# Antibody mutations at the N-terminal edge of a Bacteroidota alpha/beta hydrolase

The surface covered by this antibody Fv runs along the N-terminal strand of a Bacteroidota alpha/beta fold hydrolase and into the proline-containing loop that follows, taking in parts of a neighboring strand, another loop and a helix. All structures and binding outcomes described here come from computation, not measurement.

Target sequence: MKEYLFQLPDPFPLENGEVLAGAHVAYRTWGQLNAARDNVVWVCHALTANADVLDWWPGLFGEGYFFDPADWFIVCANILGSCYGSTCPLDVDPATGLGRFQDFPLLTIRDLVAAHDALRQELGLRYVHTLIGGSLGGQQALEWAVSQPKAFGHLVVIATSACCPPREPPMSVCT

Starting design: VH: QVQLQQSGADLVRPGASVKLSCTASGFSVTDYMMHWVKQRPEQGLEWIGRILTKAGEIKYAPKFQDKATLTADTSSNTAYLQLSSLTSEDTAVYYCGRGSNLDSWGQGTTLTVSS VL: DIVMTQSQKLMSTSVGDRVSITCKASQIIKDEVAWYQQKPGQSPKPLIYLARFFATGVPDRFTGSGSGTDFTLTINNVQSDDLADYFCLQTYSLPLTFGAGTKLELK

Predicted starting complex, target first:
């Protein structure tokens, strides 16, 4: 599996007026974009997950499942601020040689959305067929779909096991 | 899609100045630092400098500090490299590049300095 | 200035081989190395960022590894299309500095 790096606009503005300098987002893709460019699935992962969607969500993603890479171009980016390859509080400040966690700014859901929307535009994905997320990823997906309503065909927000027994992926039961 | 389109090849006389251009599409030059790189066959790739347009910050490699001037025009989405007091040592291919990791490169501009 | 040393200027290989191109920094630079491929008459093309991340469109047979001072670009199953010059770049501190390059050719 290939892991890619996208450098965010620099400096990257935050909702609270602060900025992130030199920020980046790690992401993964599966499958191929079709000629119509209408087979994109964007996954917003939960805070405790990572961008390796086929590893932690095999009942929904994977060969023979609903989102099969043979039919879909699947994108999942690490949340800005997580330490799975995106810019995070443990990154070393080149000026001090020390971790940045004392100086790392507070991020809002809108900041997380802005980072991934910049990646979507960089990838040229004008239209995303399905935007899907659960838990924190669900909050990000909802905020993103509201802010960019023409960019997304379908929105799936999945509440996690706190209110739904795991049998099959229930798309609408717990939201 | 991100693209950097550079100005065409140029032939100039020693002692003159030249201004090379790099027009961006698919992103704004205000959102990414823009780099310039010189390439000669025997000297390889040499970093000239970078411009961070929004912050107004420009940095040069020491050997180019009195040779090069970096500017940008946000209305035309274009970065510029001006080279002054040209000599035969300035004969090279010049590239523009985007971002901290030079993740996109222009096609290059060949500059020939000749009598 | 940080010196990036590519100790092999020319490497001869055969199609199907595994080739490792090395780059050594004169000081610790964490993972802040990028790798570029350049063919005659073309601009450099990105291969790898931050020692290990892929640039878009780069075949799986290219991989990057290393941290600190020692970095490696590995090409598995070399193809004739991989014949080119390969450069490392450190992005840790200014001025940015490139390795002198490694030319890959067929035996």
């Amino acid at each position: 599996m290939k892991e890619y790096l996208f450098q965010l606009p620099d400096p990257f503005p935050l909702e609270n007026g602060e900025v992130l300098a030199g920020a980046h987002v790690a992401y993964r893709t599966w499958g191929q974009l079709n000629a119509a460019r209408d087979n994109v699935v964007w996954v917003c992962h939960a805070l405790t997950a990572n961008a390796d969607v086929l590893d932690w969500w095999p009942g929904l993603f994977g060969e023979g499942y609903f989102f099969d890479p043979a039919d879909w171009f699947i994108v999942c980016a690490n949340i800005l601020g997580s330490c799975y390859g995106s810019t995070c509080p443990l990154d070393v400040d080149p000026a001090t040689g020390l971790g940045r966690f004392q100086d790392f700014p507070l991020l809002t859901i809108r900041d997380l959305v802005a980072a991934h929307d910049a990646l979507r535009q960089e990838l040229g994905l004008r239209y995303v067929h399905t935007l899907i997320g659960g838990s924190l990823g669900g909050q990000q997906a909802l905020e993103w779909a509201v802010s960019q309503p023409k960019a997304f065909g379908h929105l799936v927000v999945i509440a996690t096991s706190a209110c739904c027994p795991p049998r099959e992926p229930p798309m609408s039961v717990c939201t | 899609q991100v693209q950097l389109q550079q100005s065409g090849a140029d032939l100039v006389r020693p002692g003159a100045s030249v201004k090379l251009s790099c027009t961006a599409s698919g992103f704004s030059v205000t959102d990414y630092m823009m780099h310039w790189v010189k390439q000669r066959p025997e000297q390889g790739l040499e970093w000239i400098g970078r411009i961070l347009t929004k912050a107004g910050e420009i940095k040069y490699a020491p050997k180019f500090q009195d040779k090069a001037t970096l500017t940008a025009d946000t209305s035309s989405n274009t970065a510029y490299l001006q080279l002054s007091s040209l000599t035969s040592e300035d004969t090279a291919v010049y590239y523009c590049g985007r971002g901290s990791n030079l993740d996109s490169w222009g096609q290059g501009t060949t500059l020939t300095v000749s009598s | 200035d940080i010196v990036m040393t590519q100790s092999q200027k020319l490497m001869s290989t055969s199609v199907g081989d595994r080739v490792s191109i090395t780059c050594k920094a004169s000081q610790i630079i964490k993972d802040e190395v990028a790798w570029y491929q350049q063919k005659p008459g073309q601009s450099p093309k990105p291969l790898i960022y931050l020692a290990r991340f892929f640039a878009t469109g780069v075949p799986d047979r290219f991989t990057g590894s290393g941290s600190g001072t020692d970095f490696t670009l590995t090409i598995n199953n070399v193809q004739s299309d991989d014949l080119a010059d390969y450069f490392c770049l450190q992005t840790y501190s200014l001025p940015l500095t490139f390795g002198a390059g490694t030319k890959l050719e067929l035996k």

Numbering is sequential along each chain. Antibody residues are marked VH or VL, and unmarked residues belong to the target. Each step is compared with its parent, the best design up to that point.

## Step 1: VH D31N, Y32A and L52H

VH D31N, Y32A and L52H together rank far lower than the parent. In the parent, VH Asp31 rests on Pro9 and shares a backbone hydrogen bond with Asp10, while VH Tyr32 covers Gln7 to Pro9 and hydrogen-bonds to the Gln7 backbone. VH Leu52 only grazes Asp10. The variant cannot be placed reliably, so losing the aromatic ring is only a plausible cause.

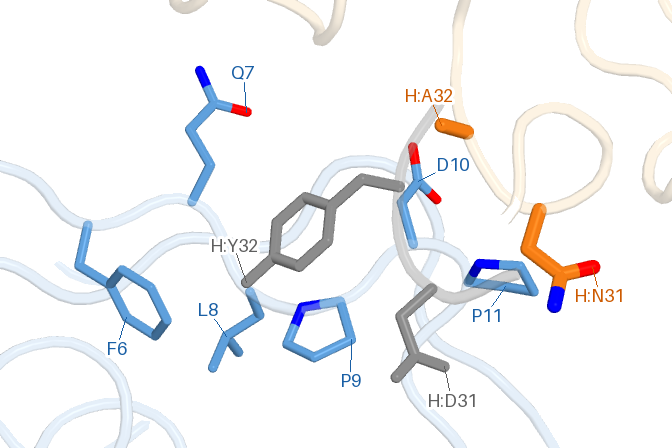
VH Y32A and D31N beside target Phe6 to Pro11, with old side chains gray, new ones orange and target residues blue. Dashes in these pictures mark polar contacts in a single prediction; the description keeps to bonds found in a majority of the models.

## Step 2: VH Y32W and VL K30I

Pairing VH Y32W with VL K30I is predicted to diminish binding sharply. The tryptophan still covers Gln7 to Pro9 but lacks the tyrosine's hydrogen bond. In CDR-L1, isoleucine cannot reproduce the lysine's hydrogen bond to the Val92 backbone and hardly reaches that residue. New contacts with Asp10 accompany losses at Pro9 and Gln7, and the two mutations' effects cannot be separated here.

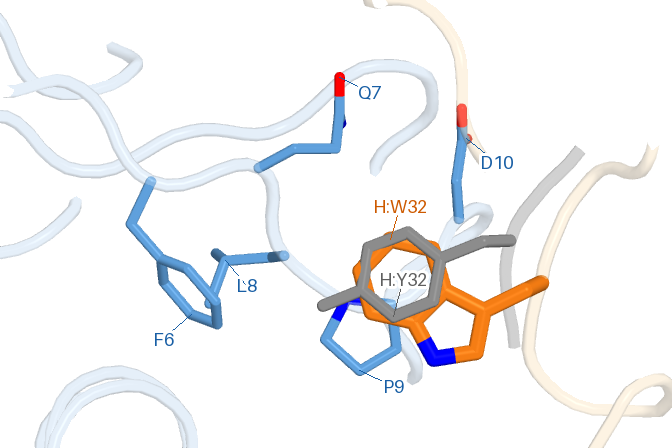
VH Y32W beside target Phe6 to Asp10.

## Step 3: VL F53W, F54L and A55D

The CDR-L2 variant F53W, F54L and A55D is far inferior by the score. The parent's two phenylalanines span Lys2 to Leu5 and reach Ala26, with VL Phe54 also bonding to Glu3 backbone to backbone. VL Ala55 brushes Tyr4. No dependable model of the complex emerges, perhaps because this patch tolerates reshaping or added negative charge poorly.

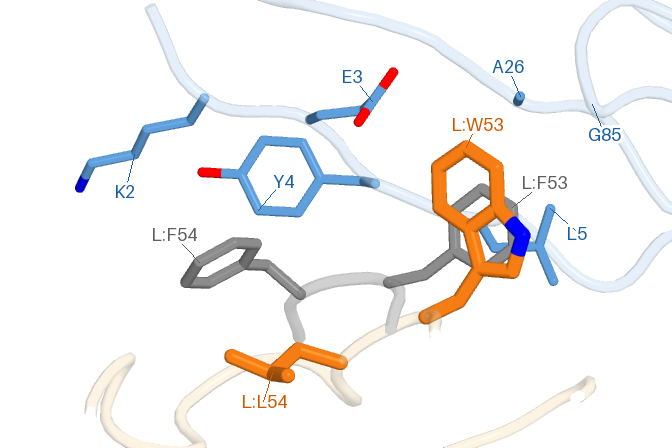
VL F53W and F54L with target Lys2 to Leu5, Ala26 and Gly85.

## Step 4: VH L52N and VL Y49F

With VH L52N and VL Y49F, the design ranks higher and becomes the parent. The CDR-H2 asparagine, like the leucine, only skims Asp10. Removing the hydroxyl from framework residue VL Tyr49 leaves a lighter contact with Leu5, while VH Asn101 gains packing against Gln7. These small shifts do not clearly explain the gain.

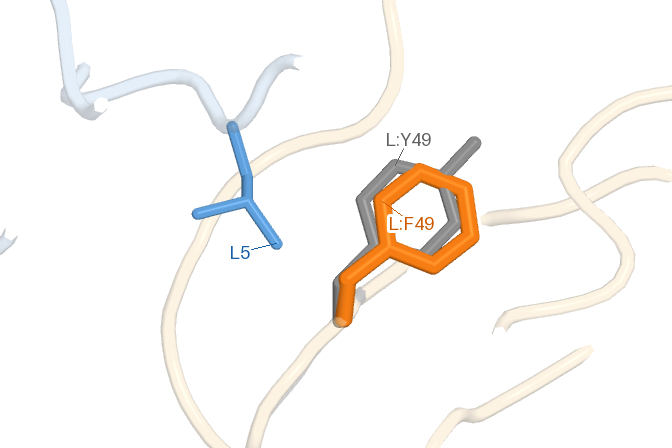
VL Y49F next to target Leu5.

## Step 5: VH T30L, VH Y32M and VL R52I

The combination of VH T30L, VH Y32M and VL R52I is predicted to be harmful. VH position 30 loses a marginal contact with Asp10. Methionine gives up the tyrosine's hydrogen bond and only brushes Gln7 to Pro9, and isoleucine removes the salt bridge between VL Arg52 and Glu3. Either of these last two losses could account for the decline.

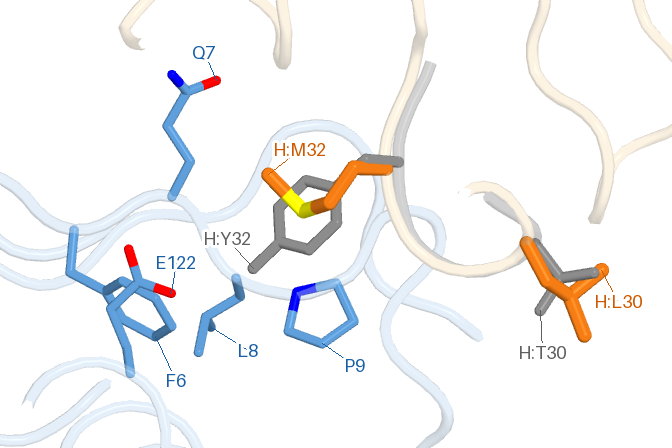
VH Y32M and T30L with target Phe6 to Pro9 and Glu122.

## Step 6: VH R98S and VL Y92A

VH R98S with VL Y92A ranks far lower. The short, neutral serine cannot maintain the salt bridge from CDR-H3 to the helix residue Glu122, and VH Asn101 loses its packing on Gln7. Since VL Tyr92 makes only a glancing contact with Pro94, the arginine is the likelier source of the loss.

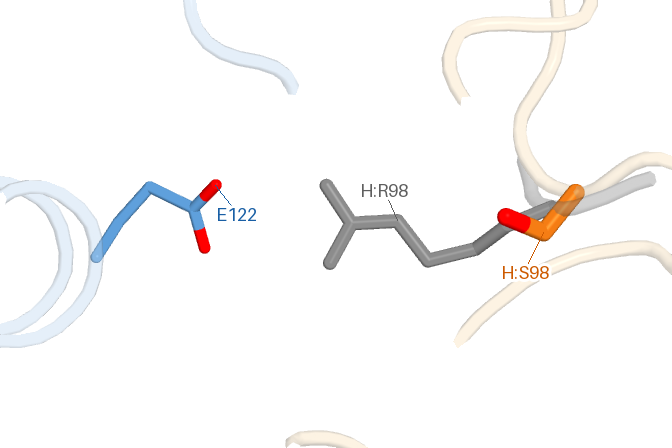
VH R98S near target Glu122.

## Step 7: VL R52D

On its own, VL R52D is predicted to diminish binding greatly. The salt bridge to Glu3 disappears, aspartate finds no lasting partner, and VL Phe53 loses its packing on Tyr4. New contacts with Leu5 do not compensate. Replacing a positive charge with a negative one near Glu3 probably turns attraction into repulsion.

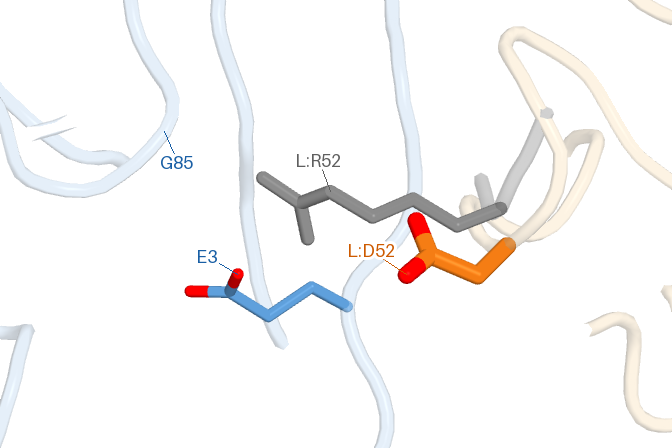
VL R52D with target Glu3 and Gly85.

## Step 8: VL A51G

VL A51G is predicted to be harmless but brings no clear gain, so the parent is retained. Neither residue has a steady contact with the target, which is consistent with the neutral result. A close approach between the negative charges of VH Asp103 and Glu122 disappears without evident benefit.

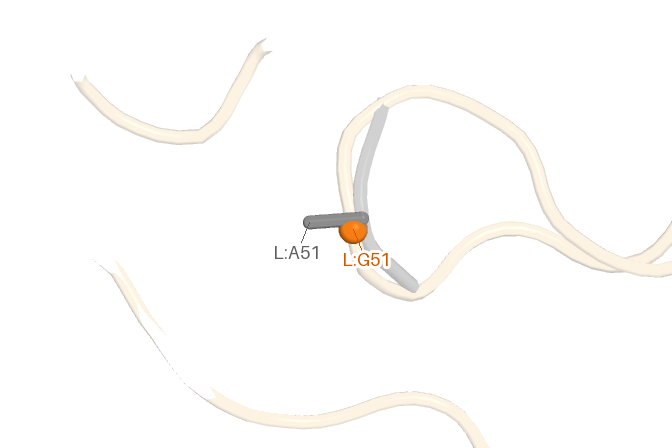
VL A51G, with no target residue near enough to draw.

## Step 9: VH K54F and VL K30I

Combining VH K54F and VL K30I gives a design far inferior by the score. Phenylalanine lies against Pro11 as the CDR-H2 lysine does, and isoleucine packs more closely on Val92 than the lysine it replaces. The contacts therefore do not explain the drop. Removing two positive charges near an acidic surface may contribute.

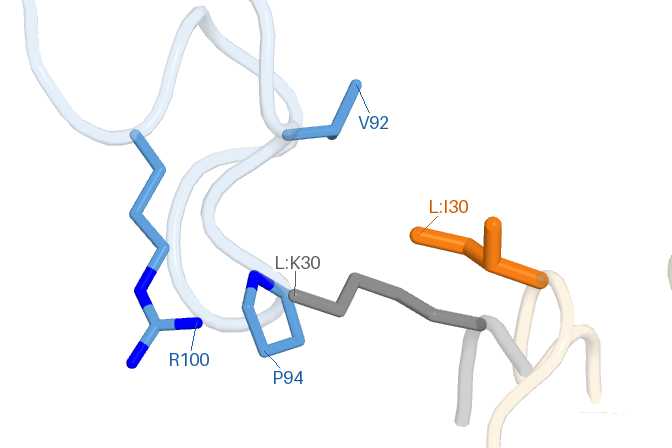
VL K30I with target Val92, Pro94 and Arg100.

## Step 10: VH M33P

The single mutation VH M33P is predicted to boost binding and is carried forward. Proline packs against Asp10, which methionine only grazes. VH Asn52 now hydrogen-bonds to the Asp10 backbone, and VL Phe49 settles against Leu5. The rigid proline ring may hold CDR-H1 in a shape that suits the target loop.

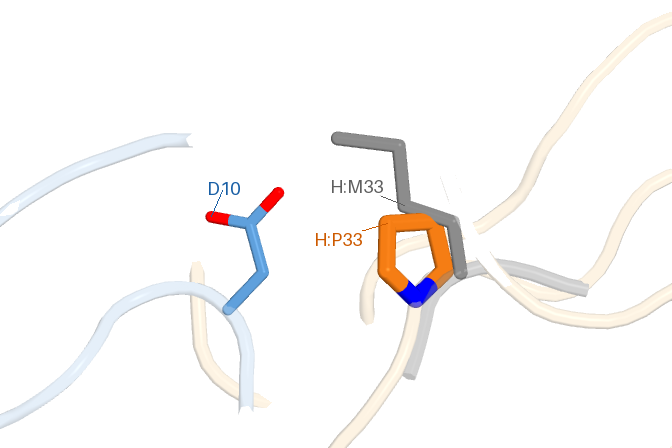
VH M33P beside target Asp10.

## Step 11: VH R98P, VH S100T and VL F54L

A variant carrying VH R98P, VH S100T and VL F54L ranks far below the parent. The replaced residues supply the Glu122 salt bridge, a hydrogen bond to Gln7, and packing on Lys2 and Tyr4, respectively. The variant's placement is too uncertain to assign new contacts. Proline cannot form a salt bridge and may distort CDR-H3, but no mutation is tested separately.

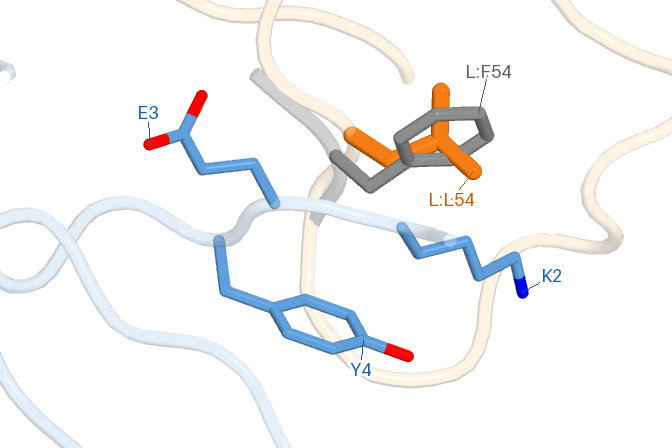
VL F54L, with the variant laid onto the parent's pose, beside target Lys2 to Tyr4.

## Step 12: VH G99T, VL F53I and VL Y92G

Together, VH G99T, VL F53I and VL Y92G are predicted to be very harmful. Threonine adds packing on Gln7, but its neighbors VH Arg98 and VH Ser100 lose their bonds to Glu122 and Gln7, suggesting a disturbed CDR-H3. Isoleucine keeps the phenylalanine's contacts with Tyr4 and Leu5 but not those with Glu3 and Ala26. The new CDR-L3 glycine merely grazes Val92.

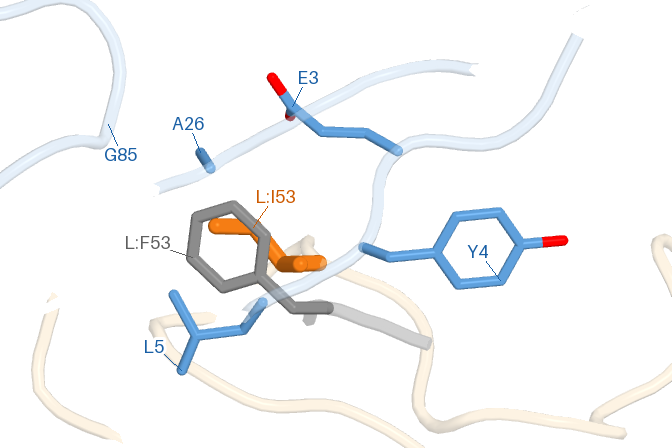
VL F53I with target Glu3 to Leu5, Ala26 and Gly85.

## Step 13: VH D31M, VH Y32W and VL T56R

VH D31M, VH Y32W and VL T56R yield a design that is superior by the score and becomes the parent. Methionine preserves the Pro9 packing and Asp10 backbone bond while removing a negative charge near Asp10. Tryptophan packs on Phe6, Leu8 and Pro9 and bonds to the Gln7 and Leu8 backbone, although VH Ser100 loses its bond to Gln7. Where threonine only skims Tyr4 and Tyr27, the long arginine lies against Tyr4 and Leu123 and forms a second salt bridge to Glu122.

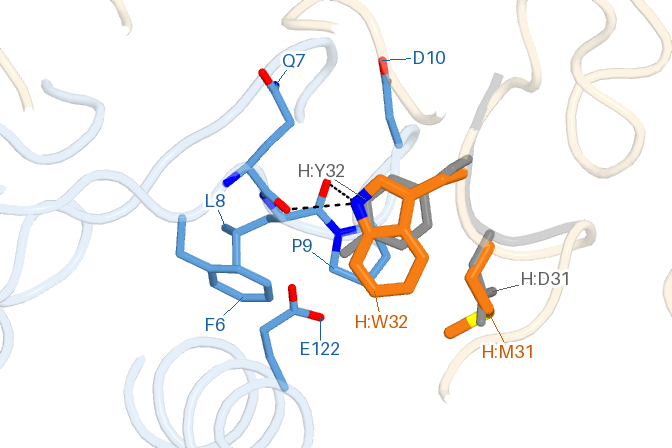
VH Y32W and D31M with target Phe6 to Asp10 and Glu122.

## Step 14: VH W32Y

The reversion VH W32Y ranks about level with the parent, which is kept. Tyrosine gives up the Phe6 contact and the Leu8 hydrogen bond, while VH Ser100 and VH Asn101 regain contacts with Gln7. Either ring thus appears adequate. The previous gain probably comes from VH D31M, VL T56R or both, and VL K30I becomes the stronger suspect in step 2.

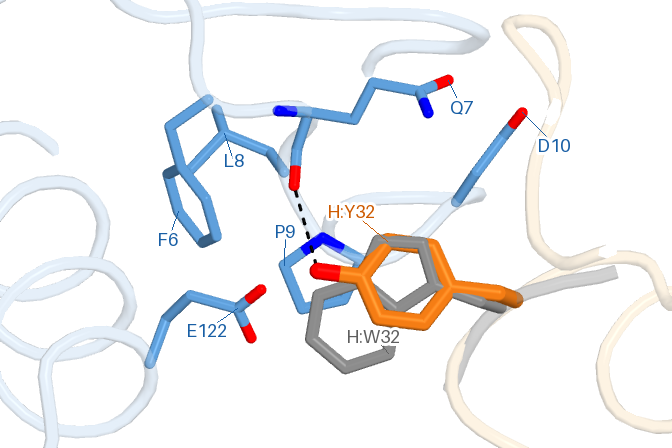
VH W32Y with target Phe6 to Asp10 and Glu122.

## Final design and target preferences

The best design is that of step 13, carrying VH D31M, Y32W, M33P and L52N with VL Y49F and T56R. It ranks far higher than the starting design, and its interface is modelled with confidence.

Final design: VH: QVQLQQSGADLVRPGASVKLSCTASGFSVTMWPMHWVKQRPEQGLEWIGRINTKAGEIKYAPKFQDKATLTADTSSNTAYLQLSSLTSEDTAVYYCGRGSNLDSWGQGTTLTVSS VL: DIVMTQSQKLMSTSVGDRVSITCKASQIIKDEVAWYQQKPGQSPKPLIFLARFFARGVPDRFTGSGSGTDFTLTINNVQSDDLADYFCLQTYSLPLTFGAGTKLELK

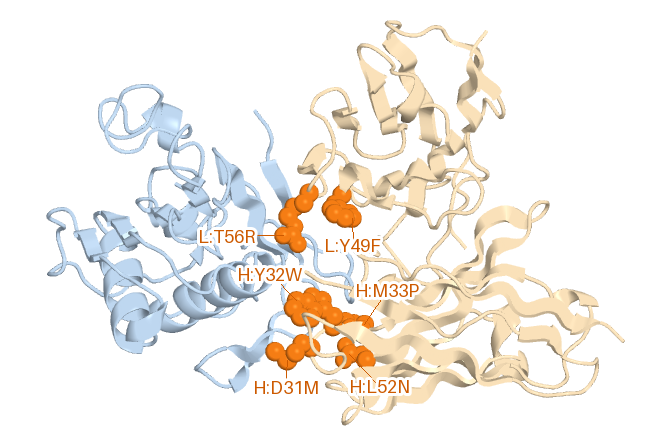
The final complex, with the target pale blue, the antibody pale orange and side chains that differ from the start shown as orange spheres.

The predictions favor charge complementarity around the target's N-terminal strand: arginine at VL 52 for Glu3, and arginines at VH 98 and VL 56 for Glu122. Of these, only VL 52 is tested alone. Along the strand, the best design keeps phenylalanines at VL 53 and 54, with VL Asp60, never varied, pairing with Lys2. The Gln7 to Asp10 segment favors tyrosine or tryptophan at VH 32, supplying both packing and hydrogen bonding, followed by proline at VH 33.

The clearest change to avoid is a negative charge facing Glu3. Replacing VH Arg98, putting a nonaromatic residue at VH 32, altering the CDR-L2 phenylalanines and exchanging VL Lys30 for isoleucine also appear unfavorable, although each is seen only in combination with other mutations.